The target is a short-chain dehydrogenase/reductase (SDR) from Pseudomonadota.

Target sequence: MIFENLNLTGKVALVTGAASGLGRATALKLSAEGAKLWLVDVDAVGLAETAALCGAEARSEVADLSDPAACHAAVANAVAAFGRLDALCNVAGLIYLANTPEMPRERYERTIDVNLNAPFFLSQAAIPHLLETKGAIVNVASCASYIGEAYAAAYCASKWGLVGMTKALAMEFQKQPIRINAVAPGGMMTGIAANYVPPEGCDFELLKRFSGMRGLVEVEDVADMIVLLASDAGRGFHGACLSIDAGITAG

Starting nanobody (VHH), numbered sequentially rather than by an antibody scheme: DVQLVESGGGLVQAGGSLRLSCAASGFTLSSFDMYWGRQAPGKGREWVSDIIGGSGKTYYASSVKGRFTISRDNAKNTLYLQMNNLKPEDTALYYCVKMTMGGDFPDGNVWGQGTQVTVSS

Structure prediction before any mutation:
Amino acid sequence: MIFENLNLTGKVALVTGAASGLGRATALKLSAEGAKLWLVDVDAVGLAETAALCGAEARSEVADLSDPAACHAAVANAVAAFGRLDALCNVAGLIYLANTPEMPRERYERTIDVNLNAPFFLSQAAIPHLLETKGAIVNVASCASYIGEAYAAAYCASKWGLVGMTKALAMEFQKQPIRINAVAPGGMMTGIAANYVPPEGCDFELLKRFSGMRGLVEVEDVADMIVLLASDAGRGFHGACLSIDAGITAG
Amino acid sequence: DVQLVESGGGLVQAGGSLRLSCAASGFTLSSFDMYWGRQAPGKGREWVSDIIGGSGKTYYASSVKGRFTISRDNAKNTLYLQMNNLKPEDTALYYCVKMTMGGDFPDGNVWGQGTQVTVSS
């Protein structure tokens, strides 16, 4: 192995959003490095598929993390199953695009609950265990944590808030053996129309800020960075938010 | 394998009605937020209606409110869009979409192929 410090043998990671997408890719790469996994999502079928691909050291819990009690239970269950927790990977996220005057209250609340509140309540429960193991928290933010995206006020608020929370927790635990970092992915070349449902009457000129010039960032490349930050290879990072957006936020 | 298959589209005269179906396989439909979206000729995609997983609360775009009704049949694992008082402006390819917890990434959400609705004047 070129990077021996990526080895997670004997380590336990909790991964949210693990039934598909970036959460699945993260789970598979953590498993490939030897980690035992507690996988959390609302999608029971997708979780079973991810767990099967990871093997016998991956277990799953169906939970809706918009409920703070479910967040606390997920951490408690992971620790009960494996006796420790070495990494918390807050990967779950969602986006609803809307004309702001017409944004339904429940859509706003769900965005905040999944993208911001769940990482907070999961971290709250996980930190005591991560201090014992000298572990890590990795939060998946967004390029929309640094720049505004039209029609995405709730999403941007949640992702900017997540970066702020990452930095605040890193400062709170500056003198203790825990690392708390974020990644900020982006670079969706096909943009909103291919991957989201834009609001009625959307002005696509306003969305061009988020269209990269270098193509799409691959899910696997983001997952590699999450694994790095969760492992001893990431030991030099604390309070960082690493942009993986093909240069969208550089300018 | 998660799949969404839309049906029930067709040609209808203005003022008419259609009911679209979205048959879901590989997941429990009622556990997830589900959308109907549409794409008119020469235009981008737009949101039409959604239903929240668990609670079943429903929301509608202003242009369809009072005319369209989203619903689900959990026993058949199927999402519906009842479209009444159709207008030529409703002509579009209609999609259903499953929202996932990774849905803020390009490959997170699951989309159907769509079913064409054409409203003649």
């Amino acid at each position: 192995m070129i990077f021996e410090n990526l080895n997670l043998t004997g380590k336990v990671a909790l991964v949210t959003g693990a039934a598909s997408g970036l959460g699945r890719a993260t789970a598979l790469k953590l498993s490939a490095e030897g980690a035992k996994l507690w996988l959390v999502d609302v999608d029971a079928v997708g979780l079973a598929e991810t767990a099967a691909l990871c093997g016998a050291e991956a277990r799953s819990e169906v939970a809706d993390l918009s409920d703070p009690a479910a967040c606390h239970a997920a951490v408690a269950n992971a620790v009960a199953a494996f006796g420790r927790l070495d990494a918390l990977c807050n990967v779950a996220g969602l986006i609803y695009l809307a004309n702001t005057p017409e944004m339904p209250r429940e859509r706003y609340e769900r965005t905040i609950d999944v993208n911001l509140n769940a990482p907070f309540f999961l971290s709250q429960a996980a930190i005591p265990h991560l201090l014992e193991t000298k572990g890590a928290i990795v939060n998946v933010a967004s390029c929309a944590s640094y720049i505004g995206e039209a029609y995405a006020a709730a999403y941007c608020a949640s992702k900017w808030g997540l970066v702020g929370m990452t930095k605040a927790l890193a400062m709170e635990f500056q003198k203790q053996p825990i690392r708390i970092n974020a990644v900020a992915p982006g670079g969706m070349m096909t943009g909103i129309a291919a991957n989201y449902v834009p609001p009625e009457g959307c002005d696509f000129e306003l969305l061009k800020r988020f269209s990269g010039m270098r193509g799409l960032v691959e899910v696997e490349d983001v997952a590699d960075m999450i694994v790095l930050l969760a492992s001893d290879a990431g030991r030099g990072f604390h309070g960082a938010c690493l942009s993986i957006d093909a240069g969208i936020t550089a300018g | 394998d998660v799949q969404l298959v839309e049906s029930g589209g067709g040609l209808v005269q203005a003022g008419g009605s259609l009911r679209l179906s979205c048959a879901a396989s590989g997941f429990t439909l009622s556990s997830f937020d589900m959308y109907w979206g549409r794409q008119a000729p020469g235009k981008g995609r737009e949101w039409v209606s959604d239903i929240i997983g668990g609670s079943g609360k429903t929301y509608y775009a202003s242009s369809v409110k009072g005319r369209f009704t989203i619903s689900r049949d959990n026993a058949k694992n199927t999402l519906y869009l009842q479209m009444n008082n159709l207008k030529p402006e409703d002509t579009a390819l209609y999609y259903c979409v499953k929202m996932t917890m990774g849905g803020d990434f390009p490959d997170g959400n699951v989309w159907g192929q769509g079913t064409q609705v054409t409203v003649s004047s």

All structures and binding changes here are computed predictions, not measurements.

Following G103->A, the binder is predicted to bind far more weakly than the starting design. G103 sits in CDR3, where it makes a backbone-to-backbone hydrogen bond with target G93, and with alanine there the binder cannot be placed reliably. The loop may need a backbone shape that favors glycine, or may lack room for even a methyl group. The starting design remains the template, the best design so far and the basis of the next variant.

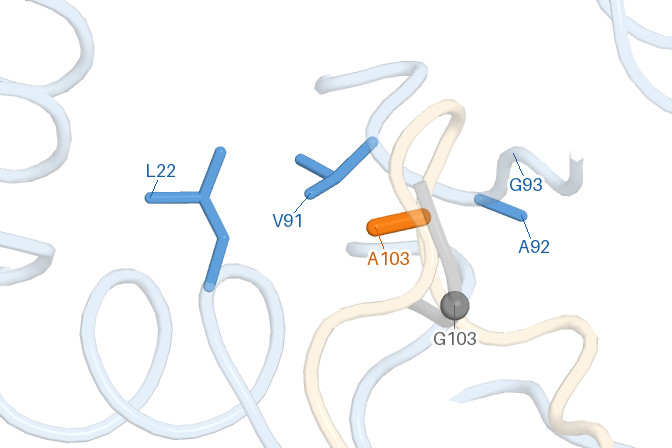
G103->A laid onto the template's pose near target L22, V91, A92 and G93, with the old side chain gray, the new one orange and target residues blue. Only one of the repeated predictions is pictured each time, with dashes for its possible hydrogen bonds; the text goes by what most predictions agree on, which may be fewer bonds.

Where V97->I and P106->T are made together in CDR3, predicted affinity falls steeply. In the template, V97 only grazes target V197, while P106 rests against target M188. The variant has no dependable pose. Losing proline's rigidity could unsettle the loop, but the two mutations cannot be judged separately.

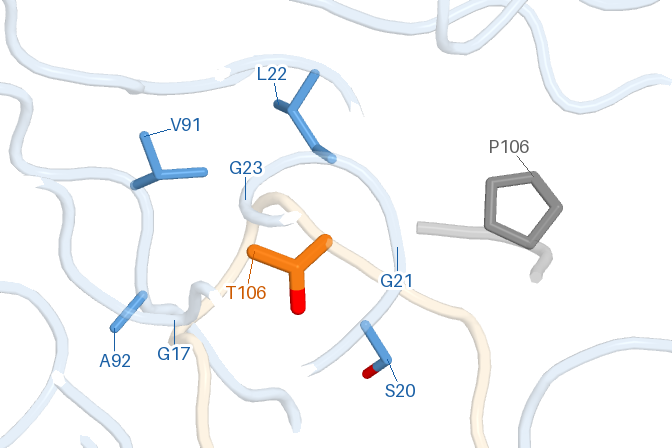
P106->T laid onto the template's pose, with target G17, S20, G21, L22 and G23.

In the modelled complex, the Y35->V variant binds more favorably than the template. The tyrosine, in CDR1, lies against target Y96 and V197, and valine keeps only the V197 contact. Elsewhere, binder I52 gains target R107, and binder F105 trades target L22 for E218. A smaller nonpolar side chain may let the neighboring residues settle more comfortably. This variant becomes the template.

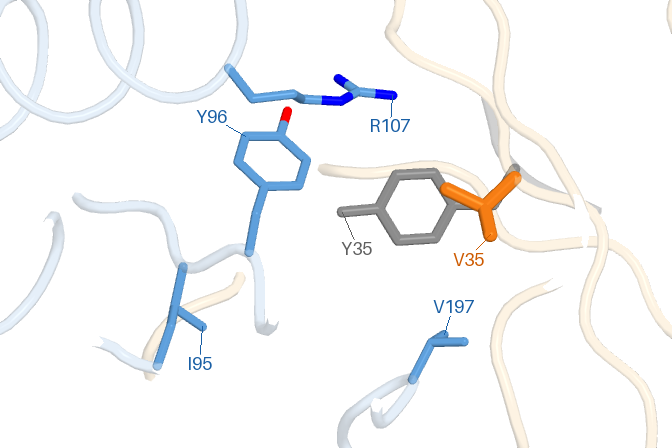
Y35->V beside target I95, Y96, R107 and V197.

Of the two, the template and the T100->S variant, the better predicted binder is the template. T100 in CDR3 brushes target S20, G93 and L94, and serine reaches only the last two. Binder K98 loses its salt bridge to target D43, binder M101 shifts from target D41 to L94, and binder D104 loses its packing against that leucine. Threonine's branched side chain may therefore help position the rest of the loop.

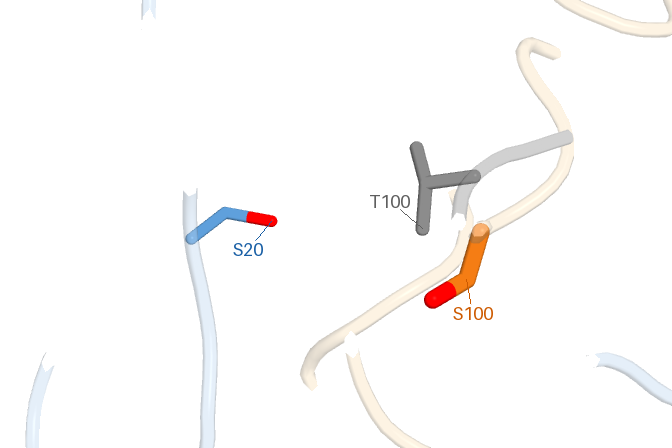
T100->S beside target S20.

With K57->Y and D104->H, the variant's computed affinity decreases sharply, and its placement is uncertain. K57 in CDR2 has only a marginal contact with target E106 to lose. D104 in CDR3 has much more: it packs against target G93, L94, I95 and Y155, hydrogen-bonds to Y155 and forms a salt bridge with K159, and it also makes a backbone hydrogen bond to target Y196. Losing this carboxylate is the likelier cause, though the pair does not isolate it.

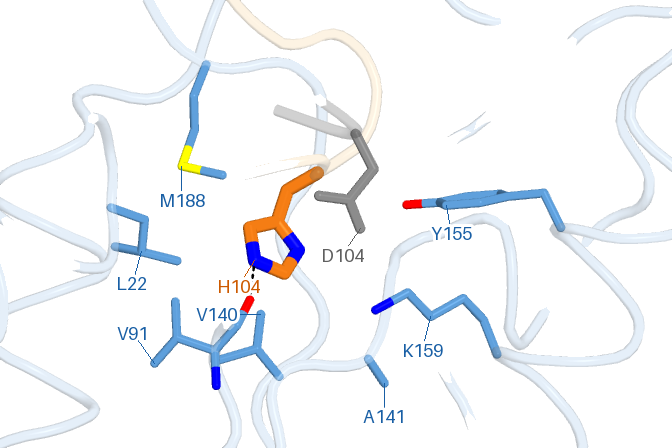
D104->H among target L22, V91, Y155, K159 and M188.

Grafting D104->E and D107->S onto the template greatly loosens its predicted grip on the target. Glutamate keeps the charge but gives up all of the aspartate's contacts, lying against target G21 instead. Also in CDR3, D107's backbone hydrogen bond to target N195 dwindles to a light touch with serine. The extra methylene at 104 may carry the carboxylate out of position, although D107->S could contribute too.

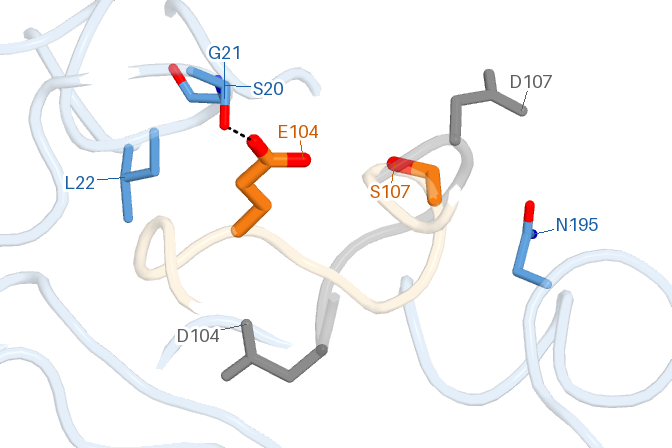
D104->E and D107->S, with the template laid onto the new pose, near target S20, G21, L22 and N195.

Following D104->Y alone, the binder is expected to bind far more weakly. No reliable pose emerges, but this time the loss belongs to position 104. A bulky, neutral ring cannot replace the salt bridge to target K159, and it probably fits poorly where the short aspartate meets target Y155.

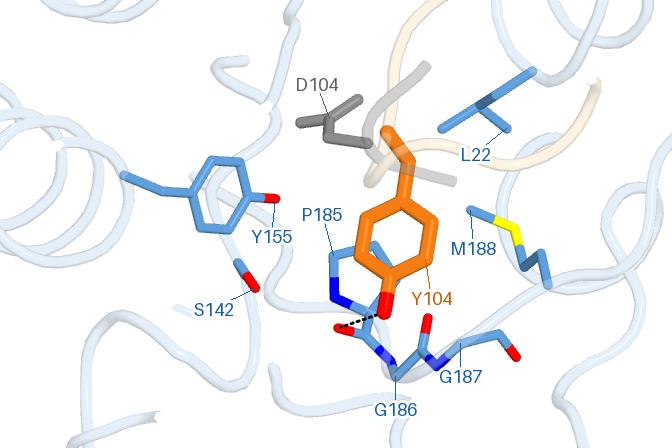
D104->Y among target L22, S142, Y155, P185 and M188.

Where V35->E is made, modelled affinity drops a long way. Valine makes a nonpolar contact with target V197, and the glutamate variant cannot be positioned with confidence. Burying a charge against that surface is likely to be costly, so being smaller than the original tyrosine does not seem to be enough.

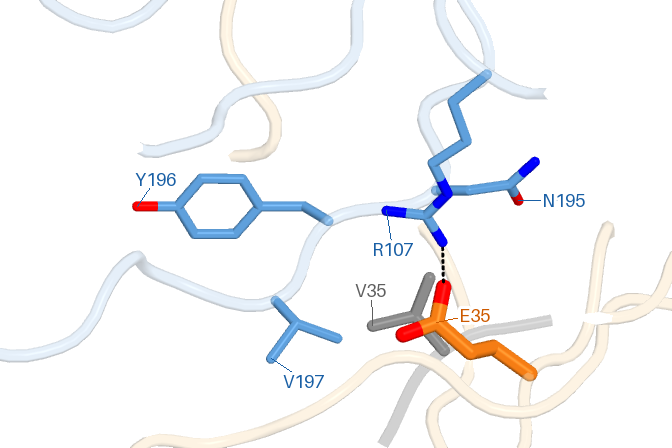
V35->E beside target R107, N195, Y196 and V197.

When modelled with the target, the variant carrying D50->W and F105->W binds much less favorably than the template. D50 in CDR2 forms a salt bridge with target R107, and F105 in CDR3 nestles against target P185, E218, V219 and V222. The mutations remove a charge pair and add bulk at both sites. Either could explain the result, and there is no trustworthy pose to inspect.

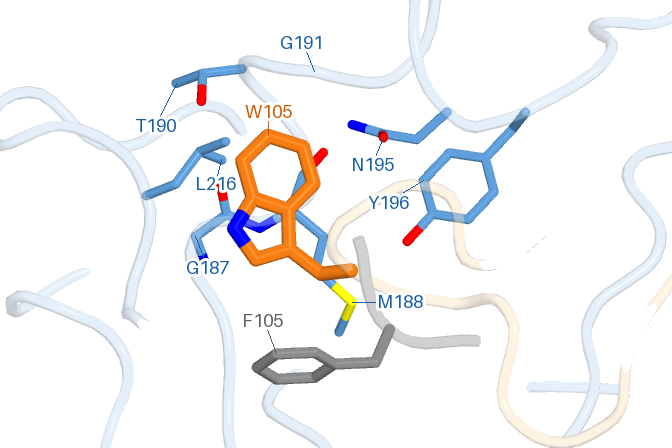
F105->W laid onto the template's pose, with target G187, M188, N195, Y196 and L216.

Between the template and the M101->A variant, the template is by far the better predicted binder. M101 in CDR3 packs against target D41 and V114, and its backbone hydrogen-bonds to that of target G93. Alanine could in principle keep the backbone bond, yet the variant finds no convincing pose. This suggests that the long side chain helps seat the loop.

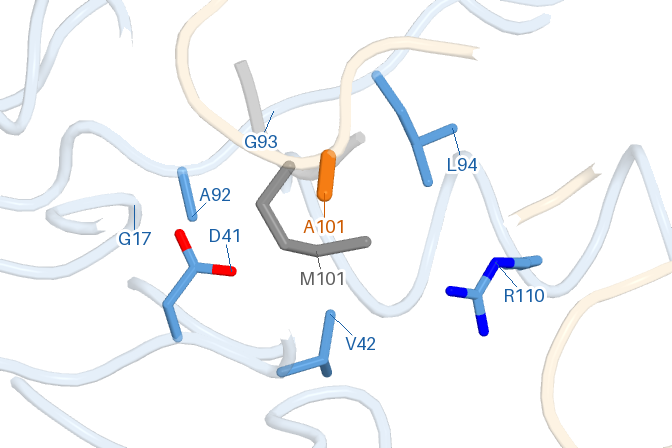
M101->A among target D41, V42, A92, G93 and L94.

With F32->S and Y59->W, the variant's predicted affinity increases. In CDR1, serine gives up the phenylalanine's packing against target V42 and D43 and makes no lasting contact of its own. In CDR2, tryptophan keeps the tyrosine's contact with target P104 and adds E106 and R107. Binder D33 and F105 lose some packing, so the contacts are mixed and neither mutation can take sole credit. Both are carried into the new template.

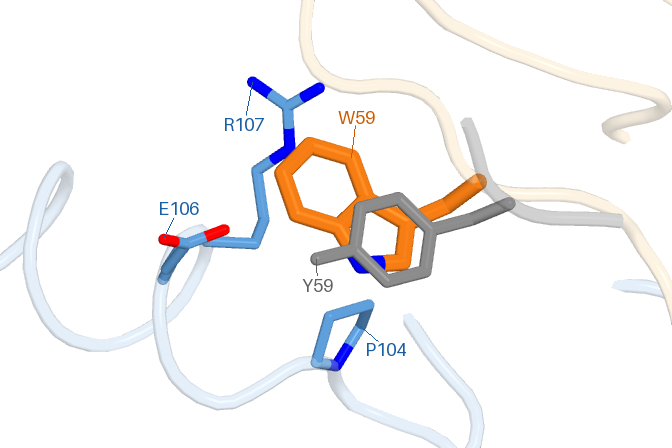
Y59->W beside target P104, E106 and R107.

Adding D33->S and V35->T to the template loosens its computed grip severely and leaves the pose unresolved. D33 in CDR1 hydrogen-bonds to target Y96 and forms salt bridges with target R107 and R110, which a neutral serine cannot reproduce. Threonine keeps valine's shape but brings a hydroxyl to the nonpolar contact with target V197. Either change may be costly.

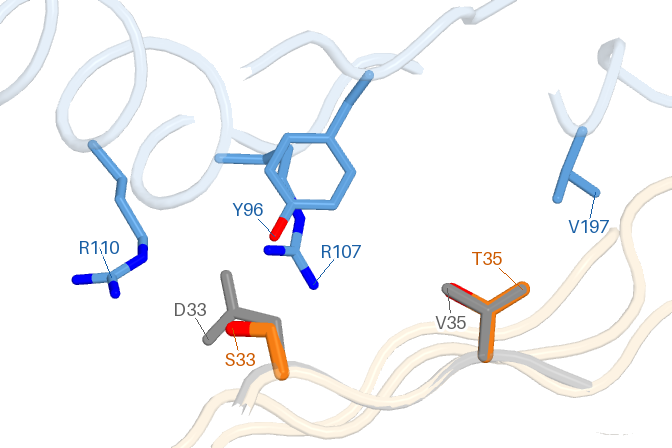
D33->S and V35->T laid onto the template's pose, with target Y96, R107, R110 and V197.

Following T100->N, the binder is predicted to bind much more weakly. Asparagine skims target S20, G93 and L94 just as threonine does, so the differences lie elsewhere. Binder M101 leaves target D41 and A92 for L94, and binder G103 loses its backbone bond to target G93. New hydrogen bonds from binder G102 and N109 to target G23 and N195 apparently do not compensate. As with serine, replacing T100 seems to disturb its neighbors.

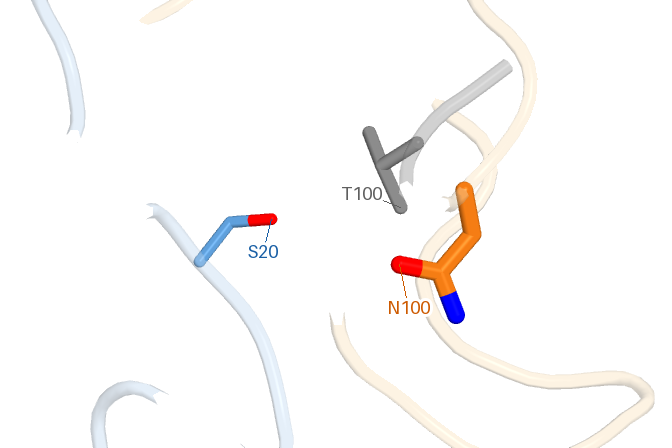
T100->N beside target S20.

Where W59->V is made, predicted affinity climbs. Valine still packs against target P104 and E106 but no longer reaches R107. Binder S31 gains a hydrogen bond to the backbone of target V42, and framework residues R45 and W47 gain packing against target P198 and P104, respectively. Among the losses is the salt bridge from binder K57 to target E106. A large ring appears unnecessary at 59, and a compact side chain may let the framework fit better. This variant becomes the template.

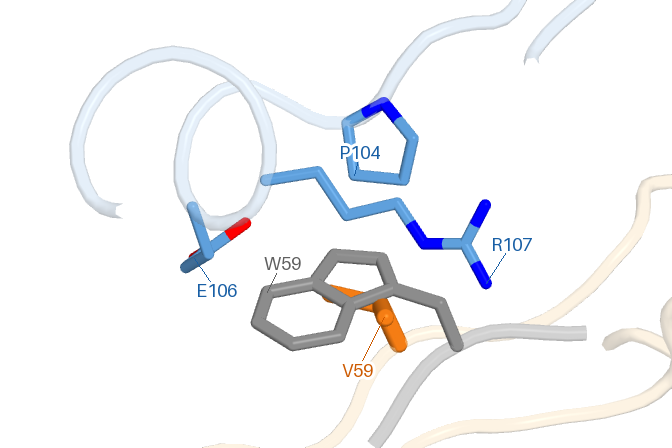
W59->V beside target P104, E106 and R107.

In the modelled complex, the M99->Y variant binds about as favorably as the template. Both side chains at this CDR3 position lie against target Y96, and tyrosine adds a hydrogen bond to the backbone of target V197. The added bond brings no clear benefit, perhaps because it only replaces bonds to water. The template keeps M99.

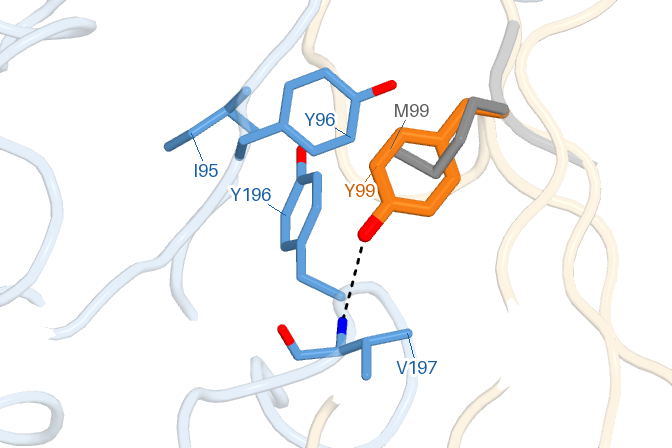
M99->Y beside target I95, Y96, Y196 and V197.

Of the template and the S31->D variant, the one expected to bind better is the template. S31 in CDR1 hydrogen-bonds to the backbone of target V42, whereas aspartate makes only glancing contact with target V42 and A44. A carboxylate cannot donate a hydrogen bond as a hydroxyl does, and its charge may be unwelcome near target D43.

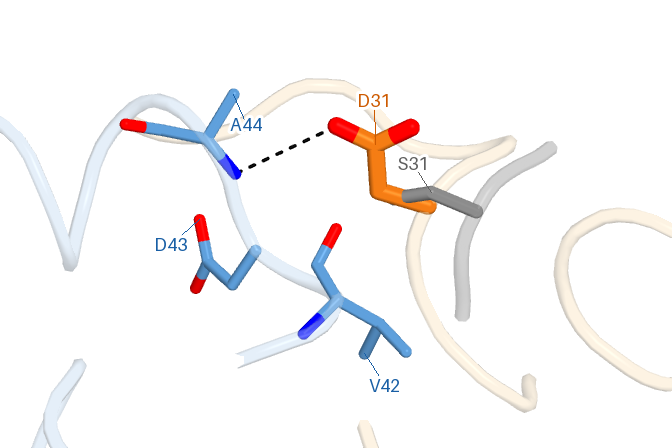
S31->D beside target V42, D43 and A44.

With D104->I and F105->L, the variant's computed affinity decreases greatly. Isoleucine loses the hydrogen bond to target Y155 and the salt bridge to target K159, keeping only faint contacts. Leucine gives up the phenylalanine's packing against target P185, M188, E218, V219 and V222, and merely grazes L22, M188 and N195. Binder G103 also loses its bond to target G93. The result agrees with the other D104 variants, but the share due to F105->L is unknown.

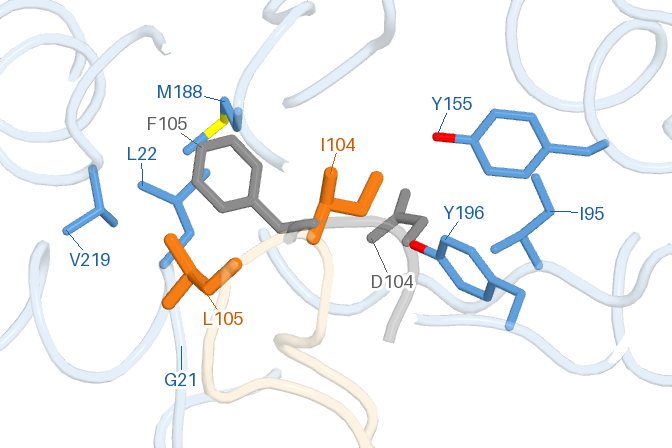
D104->I and F105->L among target L22, I95, Y155, M188, Y196 and V219.

The best design overall carries F32->S, Y35->V and Y59->V, the last reached by way of tryptophan. It is predicted to bind far better than the starting nanobody, and its interface is modelled with confidence.

Final sequence: DVQLVESGGGLVQAGGSLRLSCAASGFTLSSSDMVWGRQAPGKGREWVSDIIGGSGKTVYASSVKGRFTISRDNAKNTLYLQMNNLKPEDTALYYCVKMTMGGDFPDGNVWGQGTQVTVSS

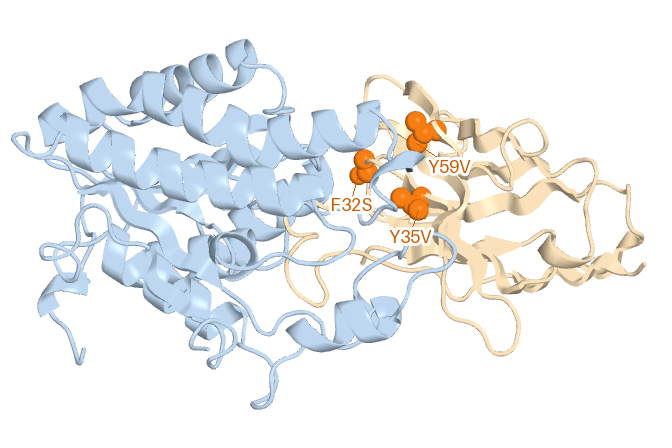
The whole final complex, with the target pale blue, the binder pale orange and the side chains from F32->S, Y35->V and Y59->V as orange spheres.

The predictions favor a binder whose CDR3 lies closely along target G93 to Y96. That means a long side chain at M101, glycine at 103, and a short acidic D104 to meet target Y155 and K159. T100 is preferred over serine or asparagine despite its light contacts. F105 and P106 cover the largely nonpolar patch around target P185 and M188, though neither is tested alone. Position 99 accepts methionine or tyrosine against target Y96.

Outside CDR3, the favored design has compact nonpolar valines at 35, against target V197, and at 59, against target P104 and E106. It keeps a hydrogen-bond donor at S31 and the acidic D33 and D50 opposite target R110 and R107, although the support for those two acids comes from contacts and paired mutations. Framework W47 and W111 pack around target V197. The changes to avoid are a negative charge at binder 31 or 35, a side chain at 103, a truncated M101, and replacements of T100 or D104.